User: How can a small helical protein grip a site made largely of loops, where oily side chains lie among charges of both signs? The target is a PaaI family thioesterase from a Solirubrobacterales bacterium.

Target sequence: MALVHHELCFGCGRTNLFGLLLELEASRPGGLTGRCFLKQDHQGPERGTAHDGVISAAVSDAMALACGPGAMARELHVELLGTAPVGTFLEIEAELAQGGEPSQPDAGELIQAVATASAEGRLVARARGVYGLPEPG

Starting minibinder, 77 residues: NLVFKTPEAAVRELARLAEQLIVEVGLSEEVARNLRQNVARVQRMAREGADMTDDEFIAYVEEPIRVLRRLLAEYRQ

Computed backbone of the complex, before any changes:
């Protein structure tokens, strides 16, 4: 079963035909695995390769889903290690950061996550994000 | 596996599937409207051309079709 923010989400919305159509599922407690197809109109400035913003959006979406409903990104850090050709699948792994703590005690609703993106078995990106959860309401 | 001979055939199936999904899943008005607009935009790309070969365009449309079919199948379960 796929995890989805909502059906119009750019990352995982299943009816957003121009989005990433990211398909994720639980792999273990706090961890997600999945993929998206890199479409021709996802190209960046180098023809035939996905835009680095597309790679970043994929890992950001996956990390937010790992953090839970309503998680809002406060920081997103992406290390771009390679390129991914369009017309192929980008493979995503995301999980909550083990042992991570907020930098300050009074930021106790902050959650950290990490992710990787791979294409054709090659690591393309490594990411870390800091997320805030909404207050109960 | 999806097999389409032409971009037009793939887009026709996308459009048919989108309407089927709107009726059967009961998508909200906003989601349904957006899906129809996206289909119309893909239809225009097929008519006016995109900077893609036919095979590239078919692959471009096939993935959304696969996802929508999966969504419809999950709803029916």
């Amino acid at each position: 079963m796929a995890l989805v923010h909502h059906e119009l989400c750019f990352g995982c919305g299943r009816t957003n035909l121009f989005g990433l159509l990211l398909e994720l599922e639980a792999s273990r407690p706090g961890g997600l695995t999945g993929r998206c197809f890199l479409k021709q109109d996802h190209q960046g400035p180098e023809r035939g390769t996905a835009h680095d913003g597309v790679i970043s959006a994929a890992v950001s979406d996956a990390m937010a889903l790992a953090c839970g409903p309503g998680a809002m990104a406060r920081e997103l850090h992406v290390e771009l290690l390679g390129t991914a050709p369009v017309g192929t699948f980008l493979e995503i792994e995301a999980e909550l950061a083990q042992g991570g703590e907020p930098s300050q005690p009074d930021a106790g609703e902050l959650i950290q996550a990490v992710a990787t993106a791979s294409a054709e078995g090659r690591l393309v990106a490594r990411a870390r994000g800091v997320y805030g959860l909404p207050e109960p309401g | 596996n999806l097999v389409f001979k032409t971009p037009e055939a793939a887009v026709r199936e996308l459009a048919r599937l989108a309407e089927q999904l709107i009726v059967e899943v009961g998508l909200s008005e906003e989601v349904a409207r957006n899906l129809r607009q996206n289909v119309a935009r893909v239809q225009r790309m097929a008519r006016e051309g995109a900077d893609m070969t036919d095979d590239e365009f078919i692959a471009y449309v096939e993935e959304p079709i696969r996802v929508l079919r999966r969504l419809l199948a999950e709803y029916r379960q």

Advisor: It has to cover the oily groups without leaving polar ones buried and unpaired. Every structure and outcome here is computed, and none has been tested experimentally. The starting binder lays its second helix against target L8, L17 and F18, and its third against target R14, L21, E23, F37 and K39. Each trial mutates the best design so far and is compared with it.

User: Quick check on E63F with L71I: gain, loss, or wash?

Advisor: A predicted loss. In helix 3, binder E63 touches target F37 and F89 near the like-charged E23, while binder L71 rests on target R14. The double mutant has no reliable docking, so neither mutation can be singled out.

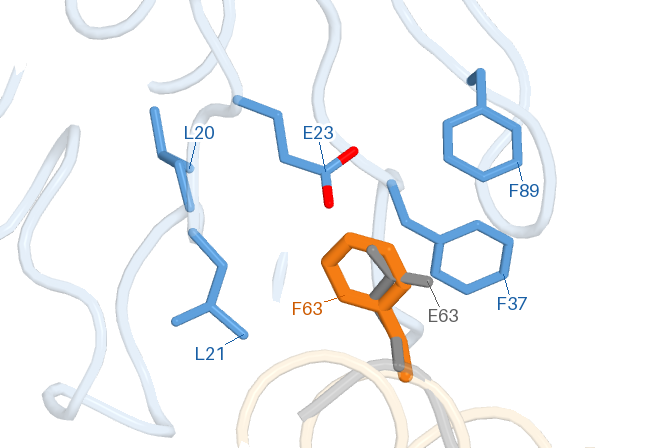
Close-up of E63F near target E23, F37 and F89, with the old side chain gray, the new one orange and target residues blue. Here and below, any dashes link polar atoms that lie close in one sampled model; a bond that most other predictions lack is treated as absent in the text.

User: Does P64L gain or lose affinity?

Advisor: It is predicted to lose affinity. The helix 3 proline sits against target L21, and with leucine the binder's placement becomes uncertain. Proline's compact ring, or the shape it gives the helix, may matter.

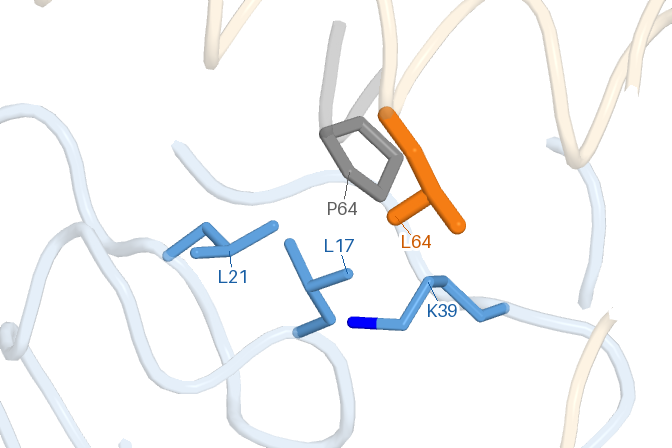
P64L beside target L17, L21 and K39.

User: Is binding worse or better with N38I?

Advisor: Worse, as modelled. Binder N38, in helix 2, lies against target L17 and F18, whereas the isoleucine variant finds no dependable fit. Despite its oily neighbours, this spot may need a side chain that can hydrogen bond.

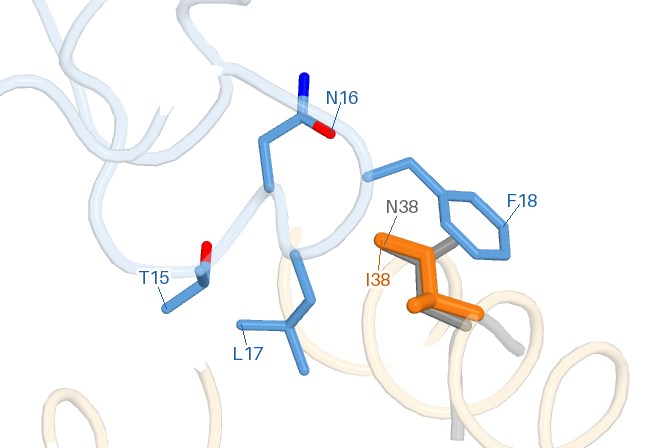
N38I with target T15, N16, L17 and F18.

User: Can I make R41E without losing binding?

Advisor: Yes, predicted binding improves, so it is carried forward. Both side chains touch target F18 from helix 2, but with glutamate, binder N38 gains a hydrogen bond to the backbone of target L17. The benefit may therefore be indirect.

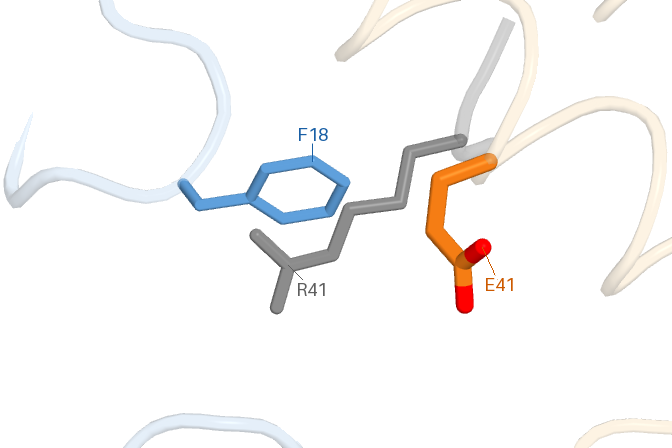
R41E next to target F18.

User: Is E41K a gain-of-affinity mutation?

Advisor: No, it reduces predicted affinity. Lysine touches target F18 just as glutamate does, so the contacts offer no explanation. Since arginine also trails glutamate, positive charge seems unwelcome here.

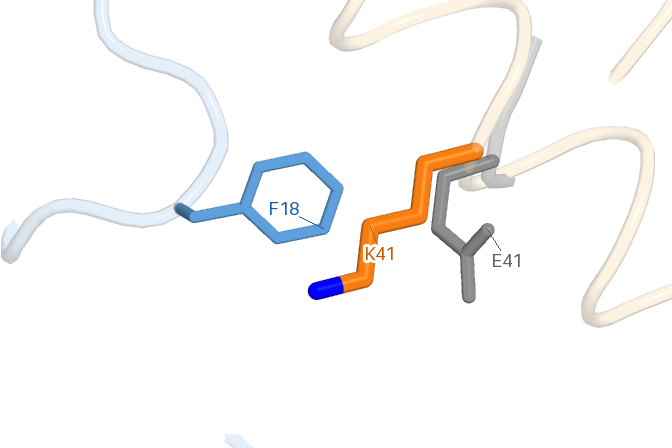
E41K next to target F18.

User: In short, what is the expected effect of L27A?

Advisor: It is expected to diminish binding sharply. Binder L27, in a loop, only grazes target T15, and alanine makes no lasting contact. So small a change at the interface hardly explains the drop; perhaps leucine supports the binder's own fold.

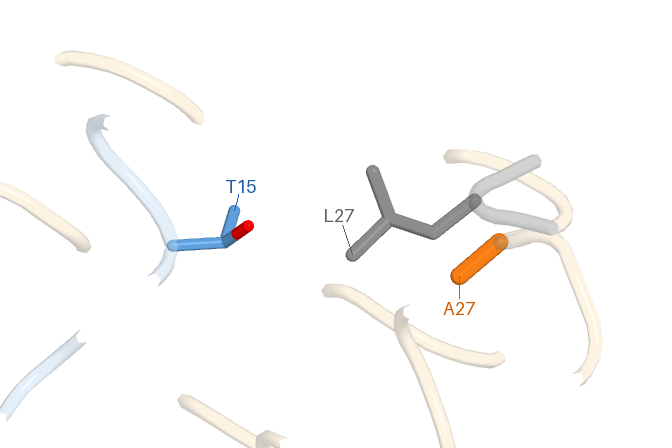
L27A near target T15.

User: M45R together with Y60D: gain, loss, or wash?

Advisor: A large predicted gain, and both are kept. In helix 2, M45 has no consistent contact, but arginine reaches target F18 and forms a salt bridge with target D41. In helix 3, Y60 touches target K39 and hydrogen bonds to D41; aspartate stays against K39 and bonds to the backbone of target Q40 instead. Binder E56 and A59 also come to rest on target Q40 and F37, respectively. This trial alone cannot divide the credit.

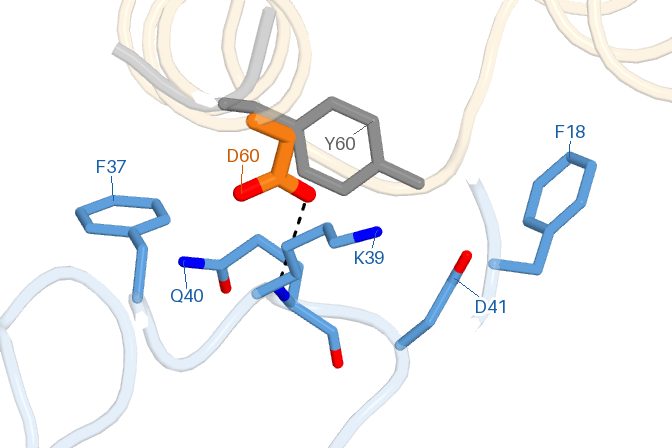
Y60D with target F18, F37, K39, Q40 and D41.

User: Does pairing L27V with E41Y gain or lose affinity?

Advisor: It loses a great deal of predicted affinity. Valine gives up the light touch on target T15, tyrosine keeps glutamate's contact with target F18, and binder D60 ends up near the like-charged target D41. The earlier alanine result makes position 27 a suspect, but either mutation could be responsible.

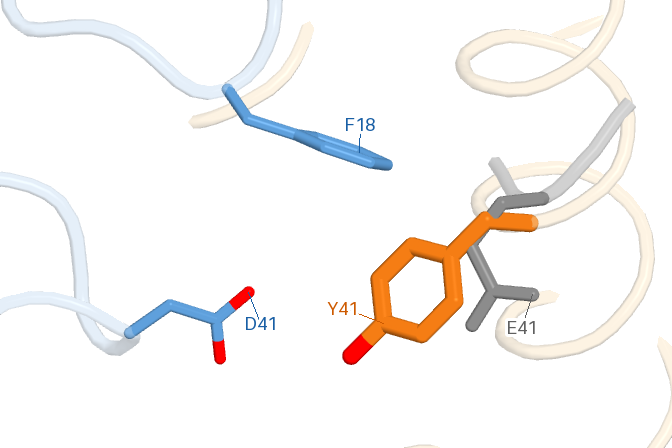
E41Y near target F18 and D41.

User: Is binding worse or better with E56D?

Advisor: Neither; the prediction is about the same, and E56 stays. Both acids meet target Q40 from helix 3, so the extra length appears unimportant.

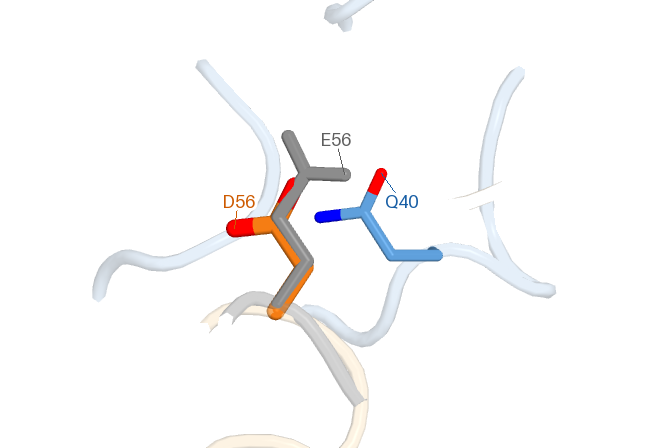
E56D beside target Q40.

User: Can I make L35M without weakening binding?

Advisor: No, predicted binding drops. In helix 2, leucine touches target T15 and L17, while methionine keeps only T15. Binder N38 also loses its backbone hydrogen bond, suggesting that the branched leucine helps seat this target loop.

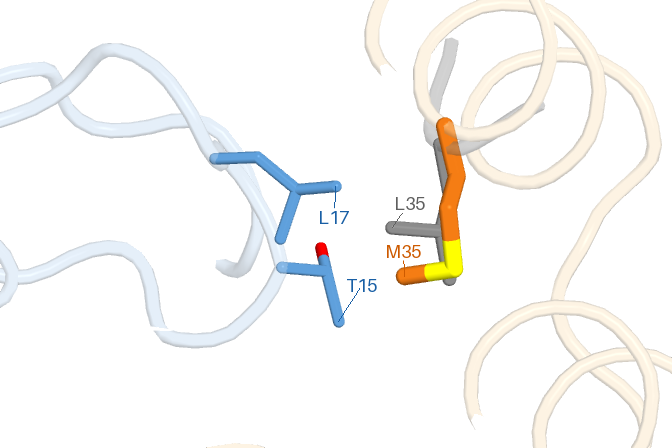
L35M with target T15 and L17.

User: Does A59T raise affinity?

Advisor: No, computed affinity is essentially unchanged, so alanine remains. Either residue rests on target F37 from helix 3, which apparently has room for threonine but gains nothing from it.

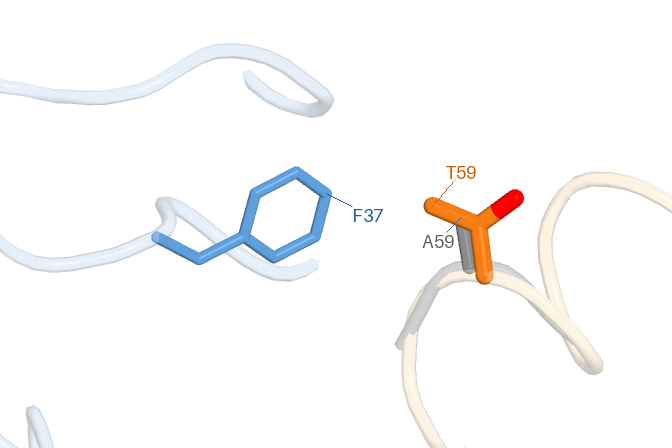
A59T beside target F37.

User: Briefly, what should I expect from L14R?

Advisor: Much weaker predicted binding. Binder L14 reaches from helix 1 to target L17, and the arginine variant has no convincing bound arrangement. A charge in this oily contact probably disrupts the interface, the helical bundle, or both.

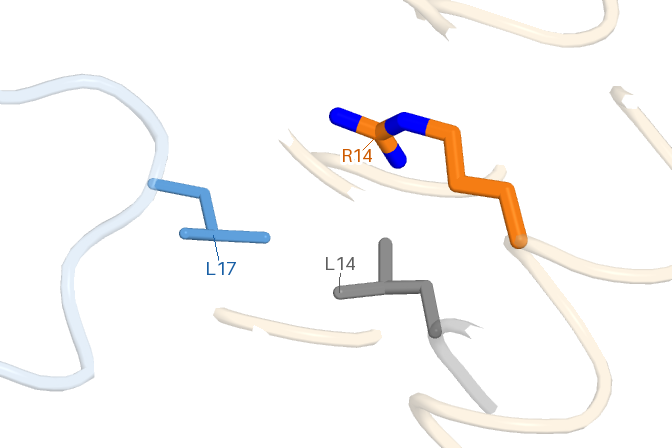
L14R near target L17.

User: And V42L: gain, loss, or wash?

Advisor: A predicted gain, and it joins the best design so far. Valine and leucine both contact target F18 from helix 2. The longer leucine may cover the ring better, and it generally suits helices more than valine does.

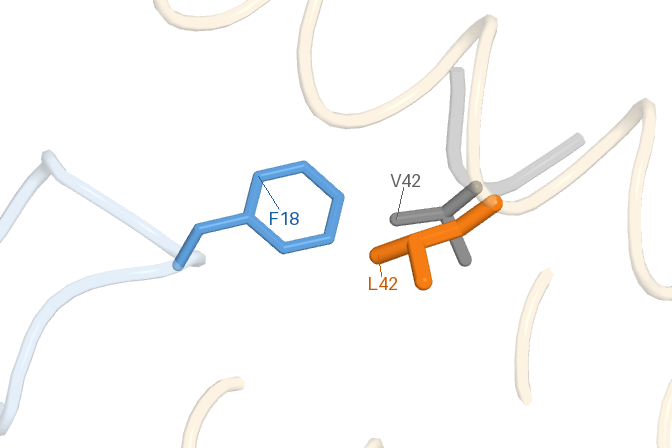
V42L next to target F18.

User: Does D60Y gain or lose affinity?

Advisor: It loses affinity in the prediction. Tyrosine regains its hydrogen bond to target D41 but gives up the one to the Q40 backbone, and binder E56 and A59 lose their contacts. Because binder R45 is still present, this shows that aspartate contributes in its own right, perhaps by letting helix 3 sit closer.

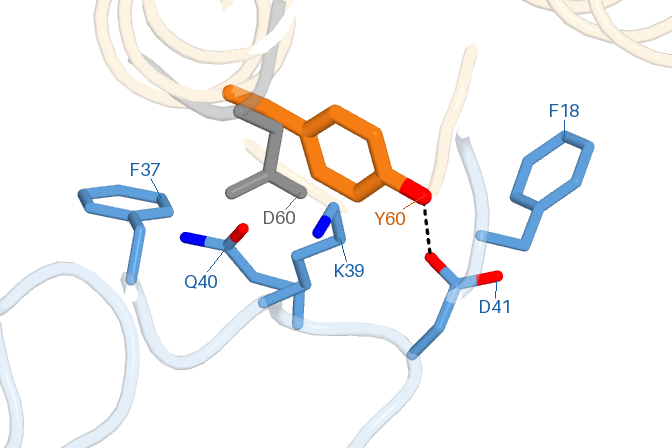
D60Y with target F18, F37, K39, Q40 and D41.

User: Is binding worse or better with D60Q?

Advisor: Far worse, as computed. Glutamine keeps the K39 contact and the Q40 backbone bond on the target, but touches target F37, while binder E56 leaves Q40. That hydrogen bond is evidently not enough. Aspartate's shortness, or its negative charge near K39, may be what both glutamine and tyrosine lack.

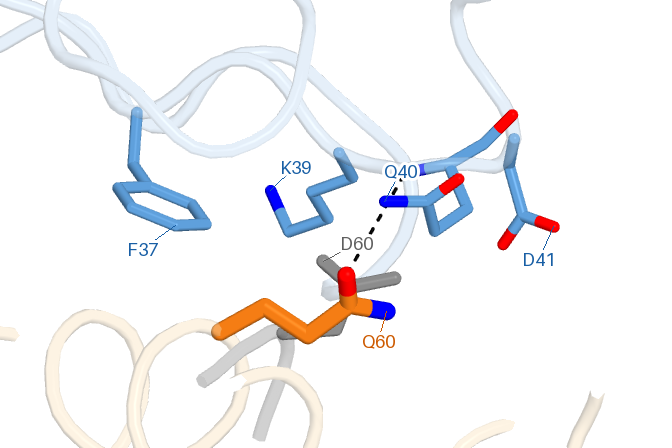
D60Q with target F37, K39, Q40 and D41.

User: Can I make L42F without losing binding?

Advisor: Yes, predicted binding holds about steady, though leucine is retained. Phenylalanine also lies against target F18, and binder D60 comes near the like-charged target D41. Bulk beyond leucine seems to bring no net benefit.

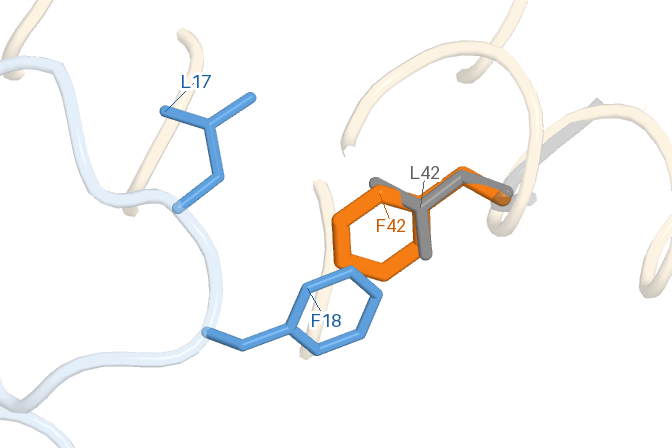
L42F near target L17 and F18.

User: Which design is best overall?

Advisor: The one carrying R41E, V42L, M45R and Y60D. Its interface is modelled with confidence, and it is predicted to bind far better than the start.

Final sequence: NLVFKTPEAAVRELARLAEQLIVEVGLSEEVARNLRQNVAELQRRAREGADMTDDEFIADVEEPIRVLRRLLAEYRQ

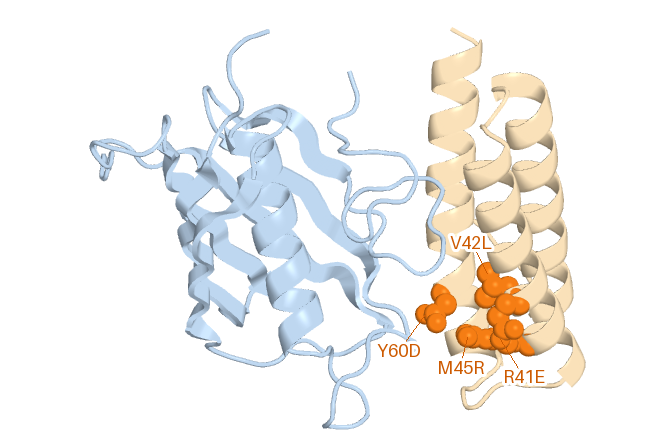
The whole final complex, with the target pale blue, the binder pale orange and side chains that differ from the start as orange spheres.

User: What does this target want from a binder?

Advisor: The predictions favor a nonpolar surround for target L17 and F18, using binder L14, L35 and leucine or phenylalanine at 42, with N38 bonding to the target backbone. They prefer glutamate to a positive residue at binder 41, proline at 64 against target L21, and a short acid at 60 beside target K39 and Q40.

Salt bridges complete the modelled interface, linking binder R45, D51, R70 and E74 to target D41, R47, E23 and R14, respectively, though none is tested alone. Binder positions 56 and 59 tolerate the modest changes tried. The predictions argue against shortening binder L27, putting arginine at 14, methionine at 35 or isoleucine at 38, and replacing D60 with a longer neutral side chain.